Mutating a nanobody against a Streptomyces matrixin family metalloprotease

The target was a matrixin family metalloprotease from Streptomyces, possibly a single domain of it: MPHVAVNLIYVGWENFTTDDLAVVDAACWATRQVYWQIGFDMFGFDAYSIGVTDAQGYSYIDSDSEAQWLTSEWTIPGNAVDVFLVKSYVGPTAGLSPVKGTCNKYETWPSMTGAVVELVGPATNGVMPHEIGHYLGLDHDGDPANLMYRSVDAGGFTSVPLLTFGQSLTIAQHCFTTLP

The binder started as this nanobody: QVQLVESGGGSVQAGGSLRLSCAASGNTSSIVYMGWFRQAPGKEREGVAALKTRDGSTYYADSVKGRFTVSLDNAKNTVYLQMNSLKPEDTALYYCAAEALEPSGVKYMKKIKDYWGQGTQVTVSA

Modelled complex:
Amino acid sequence: MPHVAVNLIYVGWENFTTDDLAVVDAACWATRQVYWQIGFDMFGFDAYSIGVTDAQGYSYIDSDSEAQWLTSEWTIPGNAVDVFLVKSYVGPTAGLSPVKGTCNKYETWPSMTGAVVELVGPATNGVMPHEIGHYLGLDHDGDPANLMYRSVDAGGFTSVPLLTFGQSLTIAQHCFTTLP
Amino acid sequence: QVQLVESGGGSVQAGGSLRLSCAASGNTSSIVYMGWFRQAPGKEREGVAALKTRDGSTYYADSVKGRFTVSLDNAKNTVYLQMNSLKPEDTALYYCAAEALEPSGVKYMKKIKDYWGQGTQVTVSA
Repeated sequence: MPHVAVNLIYVGWENFTTDDLAVVDAACWATRQVYWQIGFDMFGFDAYSIGVTDAQGYSYIDSDSEAQWLTSEWTIPGNAVDVFLVKSYVGPTAGLSPVKGTCNKYETWPSMTGAVVELVGPATNGVMPHEIGHYLGLDHDGDPANLMYRSVDAGGFTSVPLLTFGQSLTIAQHCFTTLP
Repeated sequence: QVQLVESGGGSVQAGGSLRLSCAASGNTSSIVYMGWFRQAPGKEREGVAALKTRDGSTYYADSVKGRFTVSLDNAKNTVYLQMNSLKPEDTALYYCAAEALEPSGVKYMKKIKDYWGQGTQVTVSA
């Protein structure tokens, strides 16, 4: 089974509550369910933290430029998607990720070398896998039932969202995807 | 490295009380969360209560609010679960768990690592 490793980075660890940790656990499970339906194993989800002092206010993203700086300032070595968990993201968007994210996570600003995900309660179950999908090369999709539908950033799904065979081919080509 | 050892389990009649203890040893200064989980036969493990070691803030599952109290003795590196008004449905194997911040090898980052005790049995008879 093809697989992709994921790292979790809590930006400003002291700001996260036990409720927030439960939200992240649910989102990780939801991410695994979404990609499992097309035969991809999303795994690892090793957790890392940046303390509030070192995070310099990046727990609260006030612009897309801040999200870009965040991902370029901190990098975990290895072929895994770095998912930066933040307490808030300005506006209606609940995350940001490059479409077809770089294989070189040491690229400097303005390159975005990870995905940024706001914790938005149960809706995080859609946001996390959506932003990972962008990093792995997926554009938005026009089908409201598809994981990559544009409104996932503003809400959530009531059931496990769909991914197509064509989307699976795109993900399989990304450099962080390990084929059997 | 953190080691967790539970104690205080046992049998009690419905309406009774028990106090569970979890002694932490090793690199205890790295611990940022401690809590209790339980698993009844044929059921999935569920979170019961937790606390943040930095400020003492607590969290409780809805099924135990008002009956259970989690607390920490920093001098002994021991977390307690006071269980009052016990019901037969509280019967389970109770696990102590901790999350610790450990060196990651990445500048300004710590790895979050989970530690588990071996569990202590609580049995509540009707």

All structures and outcomes here were computed predictions, untested by experiment. Numbering is sequential along each chain, with no antibody scheme, and every mutation was in the binder.

The site combined strands and helices. The binder's CDR3 loop lay along a target strand, with K110 and I112 making backbone hydrogen bonds to target S49 and A47. Binder M109 nestled among target I9, I50, W74 and I76, while CDR1 and CDR2 covered a helical patch around target W13, E14, T18 and L21.

The first mutant, K111->N in CDR3, was inferior by the score to the starting design. The lysine had rested against target Y48, and with asparagine no reliable pose emerged. The shorter side chain may have offered too little hydrocarbon to cover that ring.

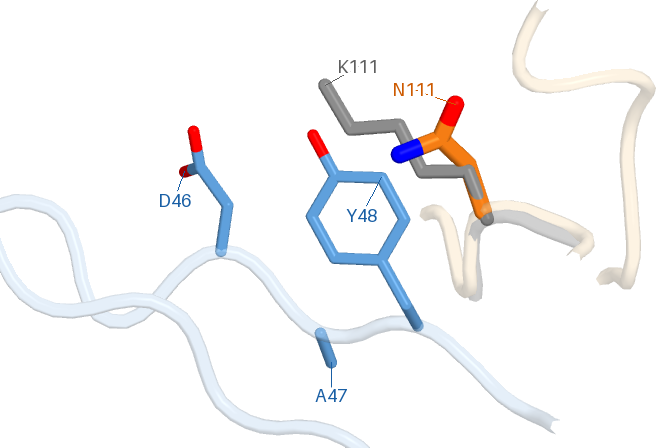
K111->N is shown near target D46, A47 and Y48, with the old side chain gray, the new one orange and target residues blue. Each close-up shows one of several predicted models, with close polar atoms joined by dashes; the text counts only contacts that most of the models share.

Next door, I112->Y was strongly disfavored by the calculation. Isoleucine had fitted among target Y10, W13, A47, Y48 and S49, whereas the mutant could not be placed with confidence. A large ring with a polar tip probably did not suit this aromatic pocket.

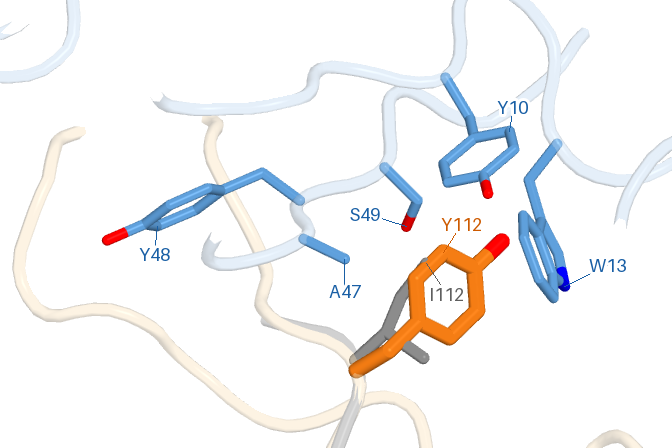
I112->Y is laid onto the earlier pose, among target Y10, W13 and A47 to S49.

Two CDR3 mutations together, L101->V and Y108->L, were inferior by the score. L101 had touched target W13, and Y108 had lain against target D54. The mutant's pose was uncertain. Either smaller side chain might have given up useful packing, but their effects could not be separated.

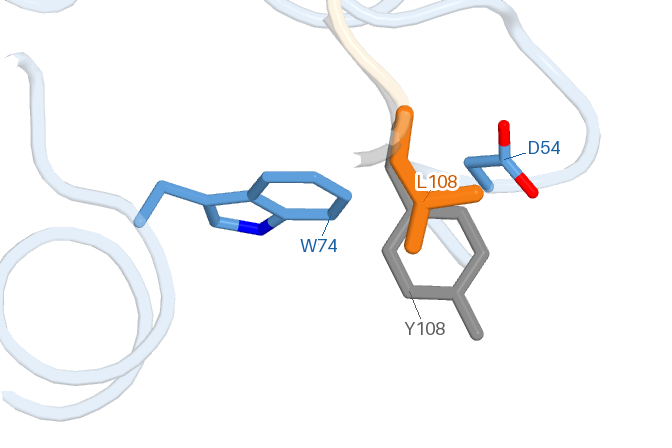
Y108->L is shown beside target D54 and W74.

The calculation heavily disfavored I112->P, which left no dependable pose. Proline lacks the amide hydrogen used in strand pairing, so it plausibly disrupted the backbone bond to target A47 as well as filling the pocket poorly.

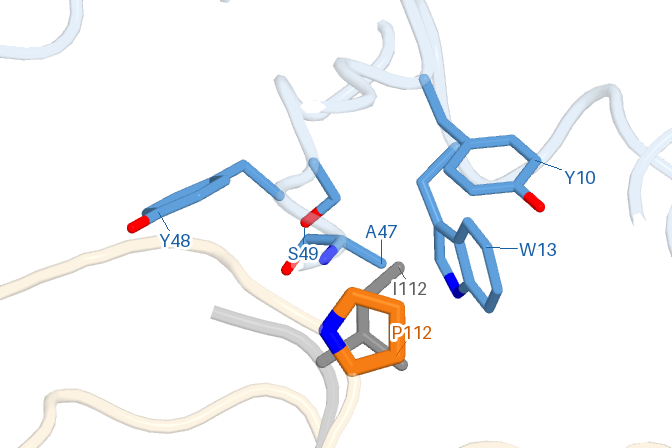
I112->P is overlaid on the earlier pose, with target Y10, W13 and A47 to S49.

Y33->H in CDR1, with D114->R in CDR3, was superior by the score. The tyrosine had contacted target W13, T18 and L21 and hydrogen-bonded to the F16 backbone. Histidine kept only L21, and binder L101 lost its contact with target W13. However, where D114 had had no steady partner, arginine formed a salt bridge with target D25. Reversing the charge near that acid was a likely source of the gain, though neither mutation was tested alone. Both went into the running best.

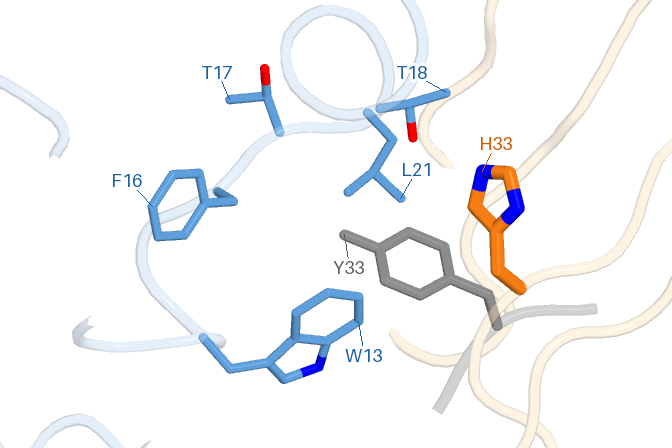
Y33->H is shown with target W13, F16, T17, T18 and L21.

On that background, K52->R in CDR2 was about level by the score. The lysine had by then been bonding to the target F16 backbone and touching T18, and arginine kept only the bond. Binder H33 and L101 picked up contact with target W13, perhaps in compensation. The mutation was not kept.

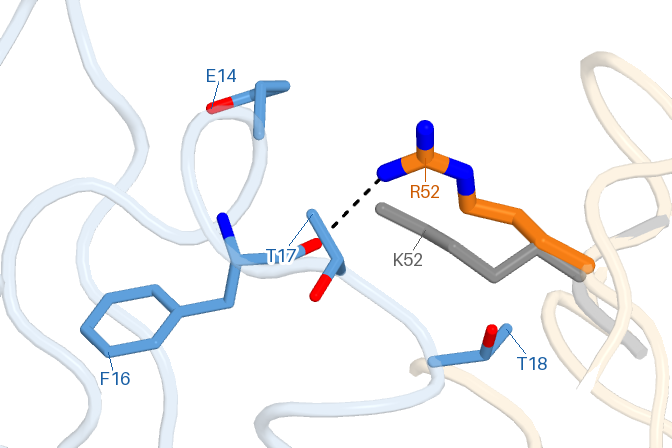
K52->R is shown near target E14, F16, T17 and T18.

The CDR3 pair K110->I and I112->F was far inferior by the score. Both original residues had paired with the target strand, and the mutant had no trustworthy pose. An oversized ring at 112 would echo the tyrosine result, although K110->I may have contributed.

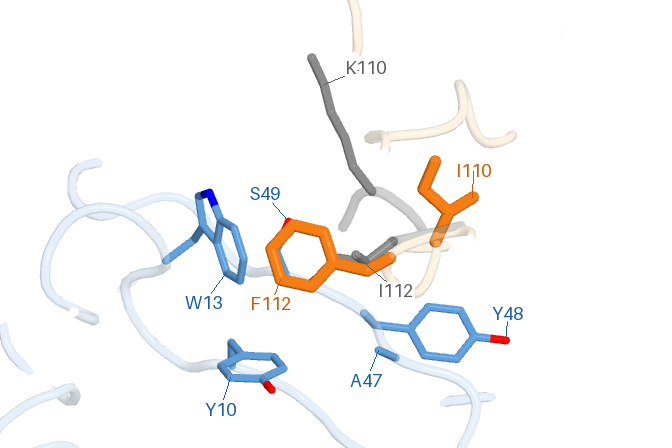
I112->F and K110->I are laid onto the earlier pose, beside target Y10, W13 and A47 to S49.

E99->L in CDR3 was favored by the calculation and joined the running best. Both side chains only grazed target L21, so direct contact did not explain the gain. Binder L101 did regain target W13, suggesting that replacing a charge with a hydrophobic group helped settle the loop.

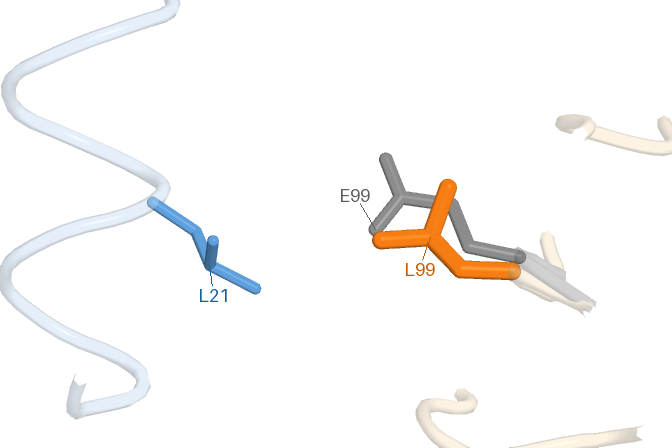
E99->L is shown beside target L21.

Combining Y108->H with I112->F gave a mutant sharply disfavored by the calculation. These CDR3 positions had met target D54 and the aromatic pocket, respectively, and now the binder could not be reliably positioned. Phenylalanine was again the likelier culprit, without being isolated.

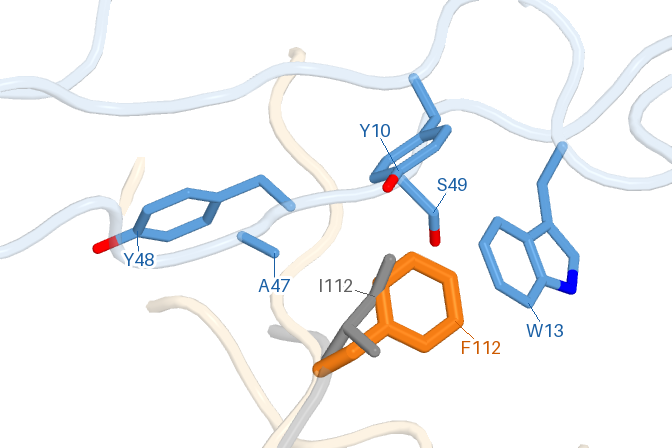
I112->F is overlaid on the earlier pose, among target Y10, W13 and A47 to S49.

K107->W with I112->R, both in CDR3, proved greatly inferior by the score. K107 had only brushed target W74, while I112 had filled the pocket, and no convincing pose remained. Burying a charge among aromatic rings would be costly, though the tryptophan's share was unknown.

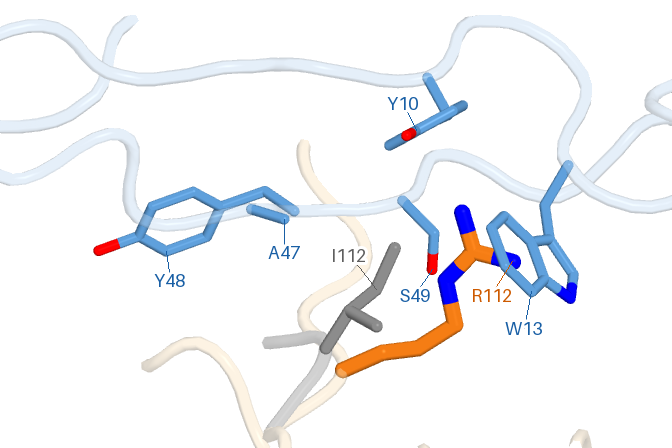
I112->R is laid onto the earlier pose, with target Y10, W13 and A47 to S49.

In the same loop, V106->R with Y108->G was favored by the calculation. Valine had scarcely reached target T75 and P77, but arginine lay against target W74 and hydrogen-bonded to the backbone of E73, W74 and T75. Carbonyls near a helix end are natural partners for its positive tip. Glycine gave up the tyrosine's packing on target D54 and only skimmed the surface, possibly making room. Binder M109 also gained target Y48, while binder K52 lost a bond to the target E14 backbone. The credit belonged to the pair, and both were carried forward.

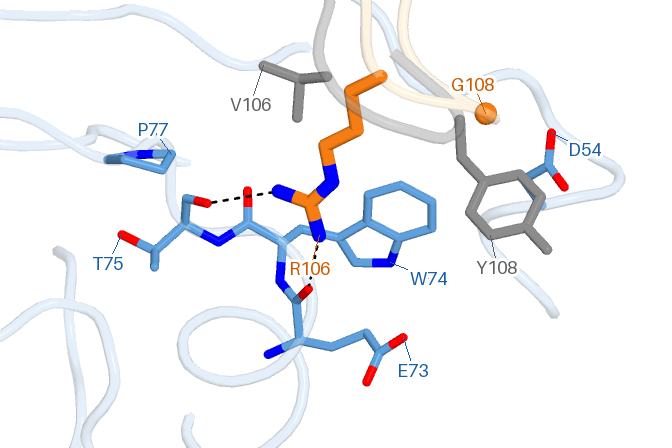
Y108->G and V106->R are shown with target D54, E73, W74, T75 and P77.

S57->I in CDR2 was neither favored nor disfavored by the calculation. Serine had lightly touched target T18, isoleucine found no lasting contact, and binder H33 lost the packing it by then had on T18. Those contacts apparently mattered little, and serine stayed.

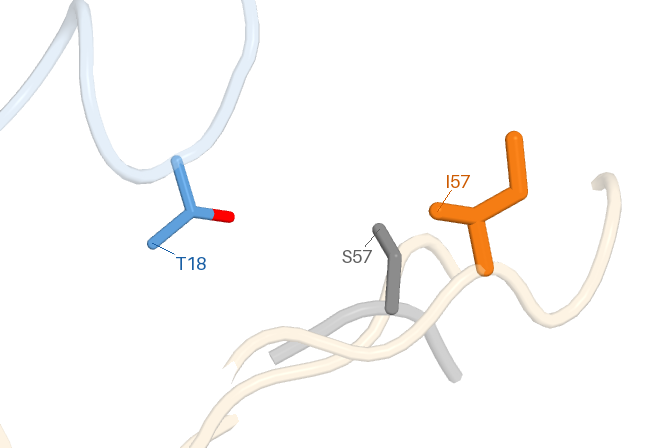
S57->I is shown near target T18.

Also in CDR2, K52->S came out superior by the score and entered the running best. Serine gave up the lysine's bond to the target F16 backbone and hardly reached T18. Yet binder R54 now packed against target E14 and bonded to its backbone, and binder S57 gained a hydrogen bond to target T18, although binder S104 left target Y48. The small side chain may have let its neighbors settle closer than lysine or arginine allowed.

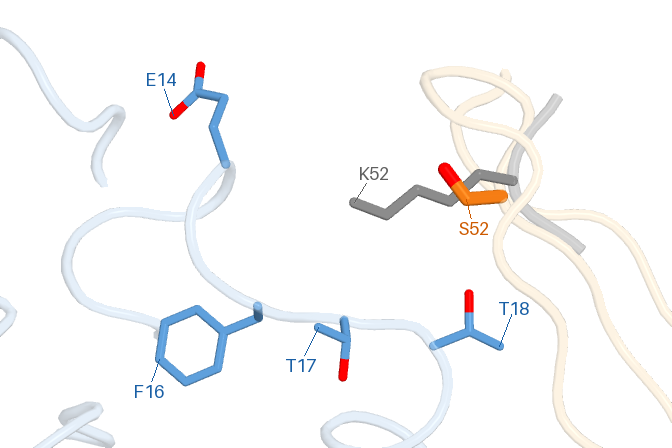
K52->S is shown with target E14, F16, T17 and T18.

M109->Y in CDR3 was disfavored by the calculation. Tyrosine retained methionine's contacts with target I50, W74 and I76 and added a bond to the T75 backbone, but lost Y48. Binder R106 lost its packing on target W74 and its bonds to E73 and W74. New contacts from binder S104 to target Y48 and binder R106 to target P77 seemingly did not compensate. The rigid ring may have displaced the arginine.

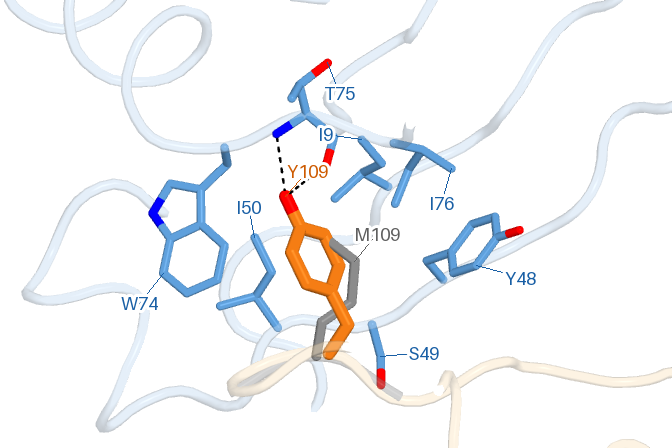
M109->Y is shown among target I9, Y48 to I50 and W74 to I76.

S57->N in CDR2 left the score essentially unchanged. Asparagine preserved serine's hydrogen bonding to target T18 and also reached that residue's backbone. An extra surface bond may gain little because it replaces one to water. Serine was retained.

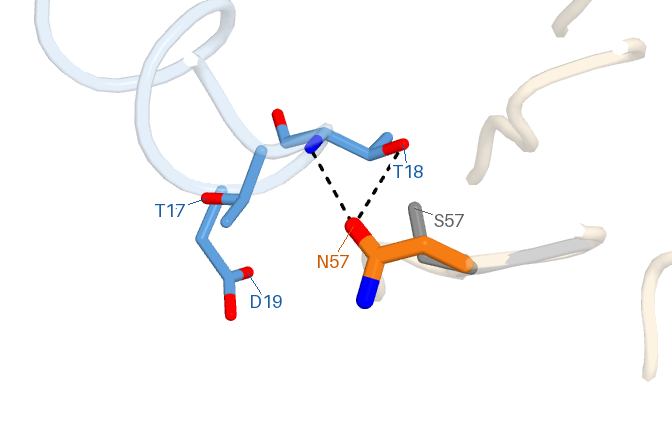
S57->N is shown beside target T17, T18 and D19.

G108->S with M109->L, in CDR3, was inferior by the score. Serine pressed against target D54 and W74, which glycine had only skimmed. Leucine held target Y48, W74 and I76 but lost I50, and binder R106 lost its bond to the target W74 backbone. Crowding by serine or leucine's shorter, branched shape could have been responsible.

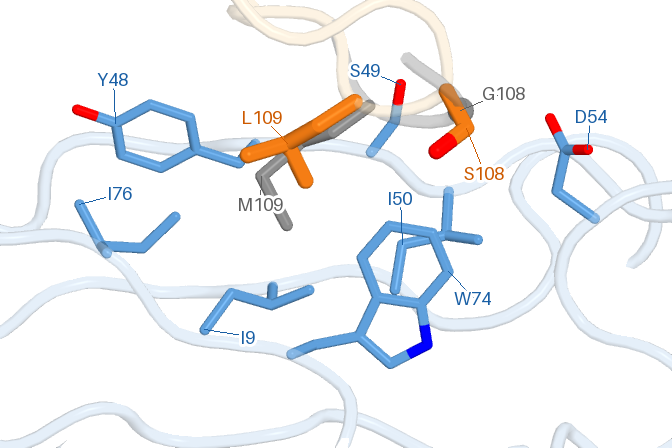
M109->L and G108->S are shown with target I9, Y48 to I50, D54, W74 and I76.

The overall best carried Y33->H, K52->S, E99->L, V106->R, Y108->G and D114->R. It was far superior by the score to the start, with a confidently predicted interface. Its sequence was: QVQLVESGGGSVQAGGSLRLSCAASGNTSSIVHMGWFRQAPGKEREGVAALSTRDGSTYYADSVKGRFTVSLDNAKNTVYLQMNSLKPEDTALYYCAALALEPSGRKGMKKIKRYWGQGTQVTVSA

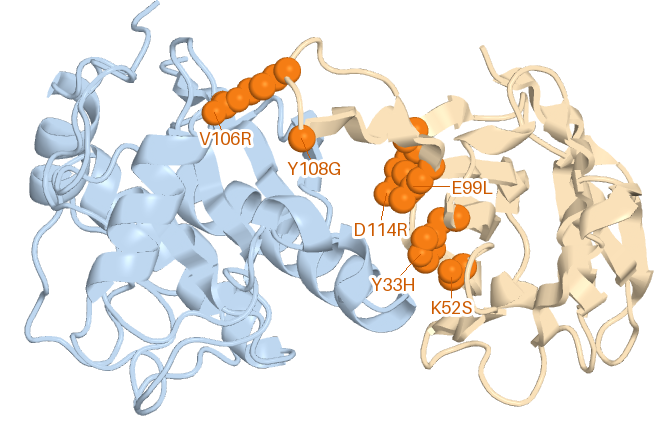
The final complex is shown with the target pale blue, the binder pale orange and the side chains that differ from the start as orange spheres.

So what did this target want from a binder? The predictions favored a CDR3 paired with target A47 and S49, with isoleucine at 112 in the pocket by target Y10 and W13, a long side chain at 111 over target Y48, and flexible methionine at 109 reaching target I50, W74 and I76. Around that core, they favored arginine at 114 facing target D25 and arginine at 106 against the backbone of target E73 to T75, tested only alongside histidine at 33 and glycine at 108, respectively. They also preferred hydrophobic leucine at 99 and a small serine at 52, with its CDR2 neighbors engaging target E14 and T18. The changes to avoid, by these predictions, were a shorter polar residue at 111, a bulky ring at 109 and, above all, replacing I112, since every mutant that did so fared far worse.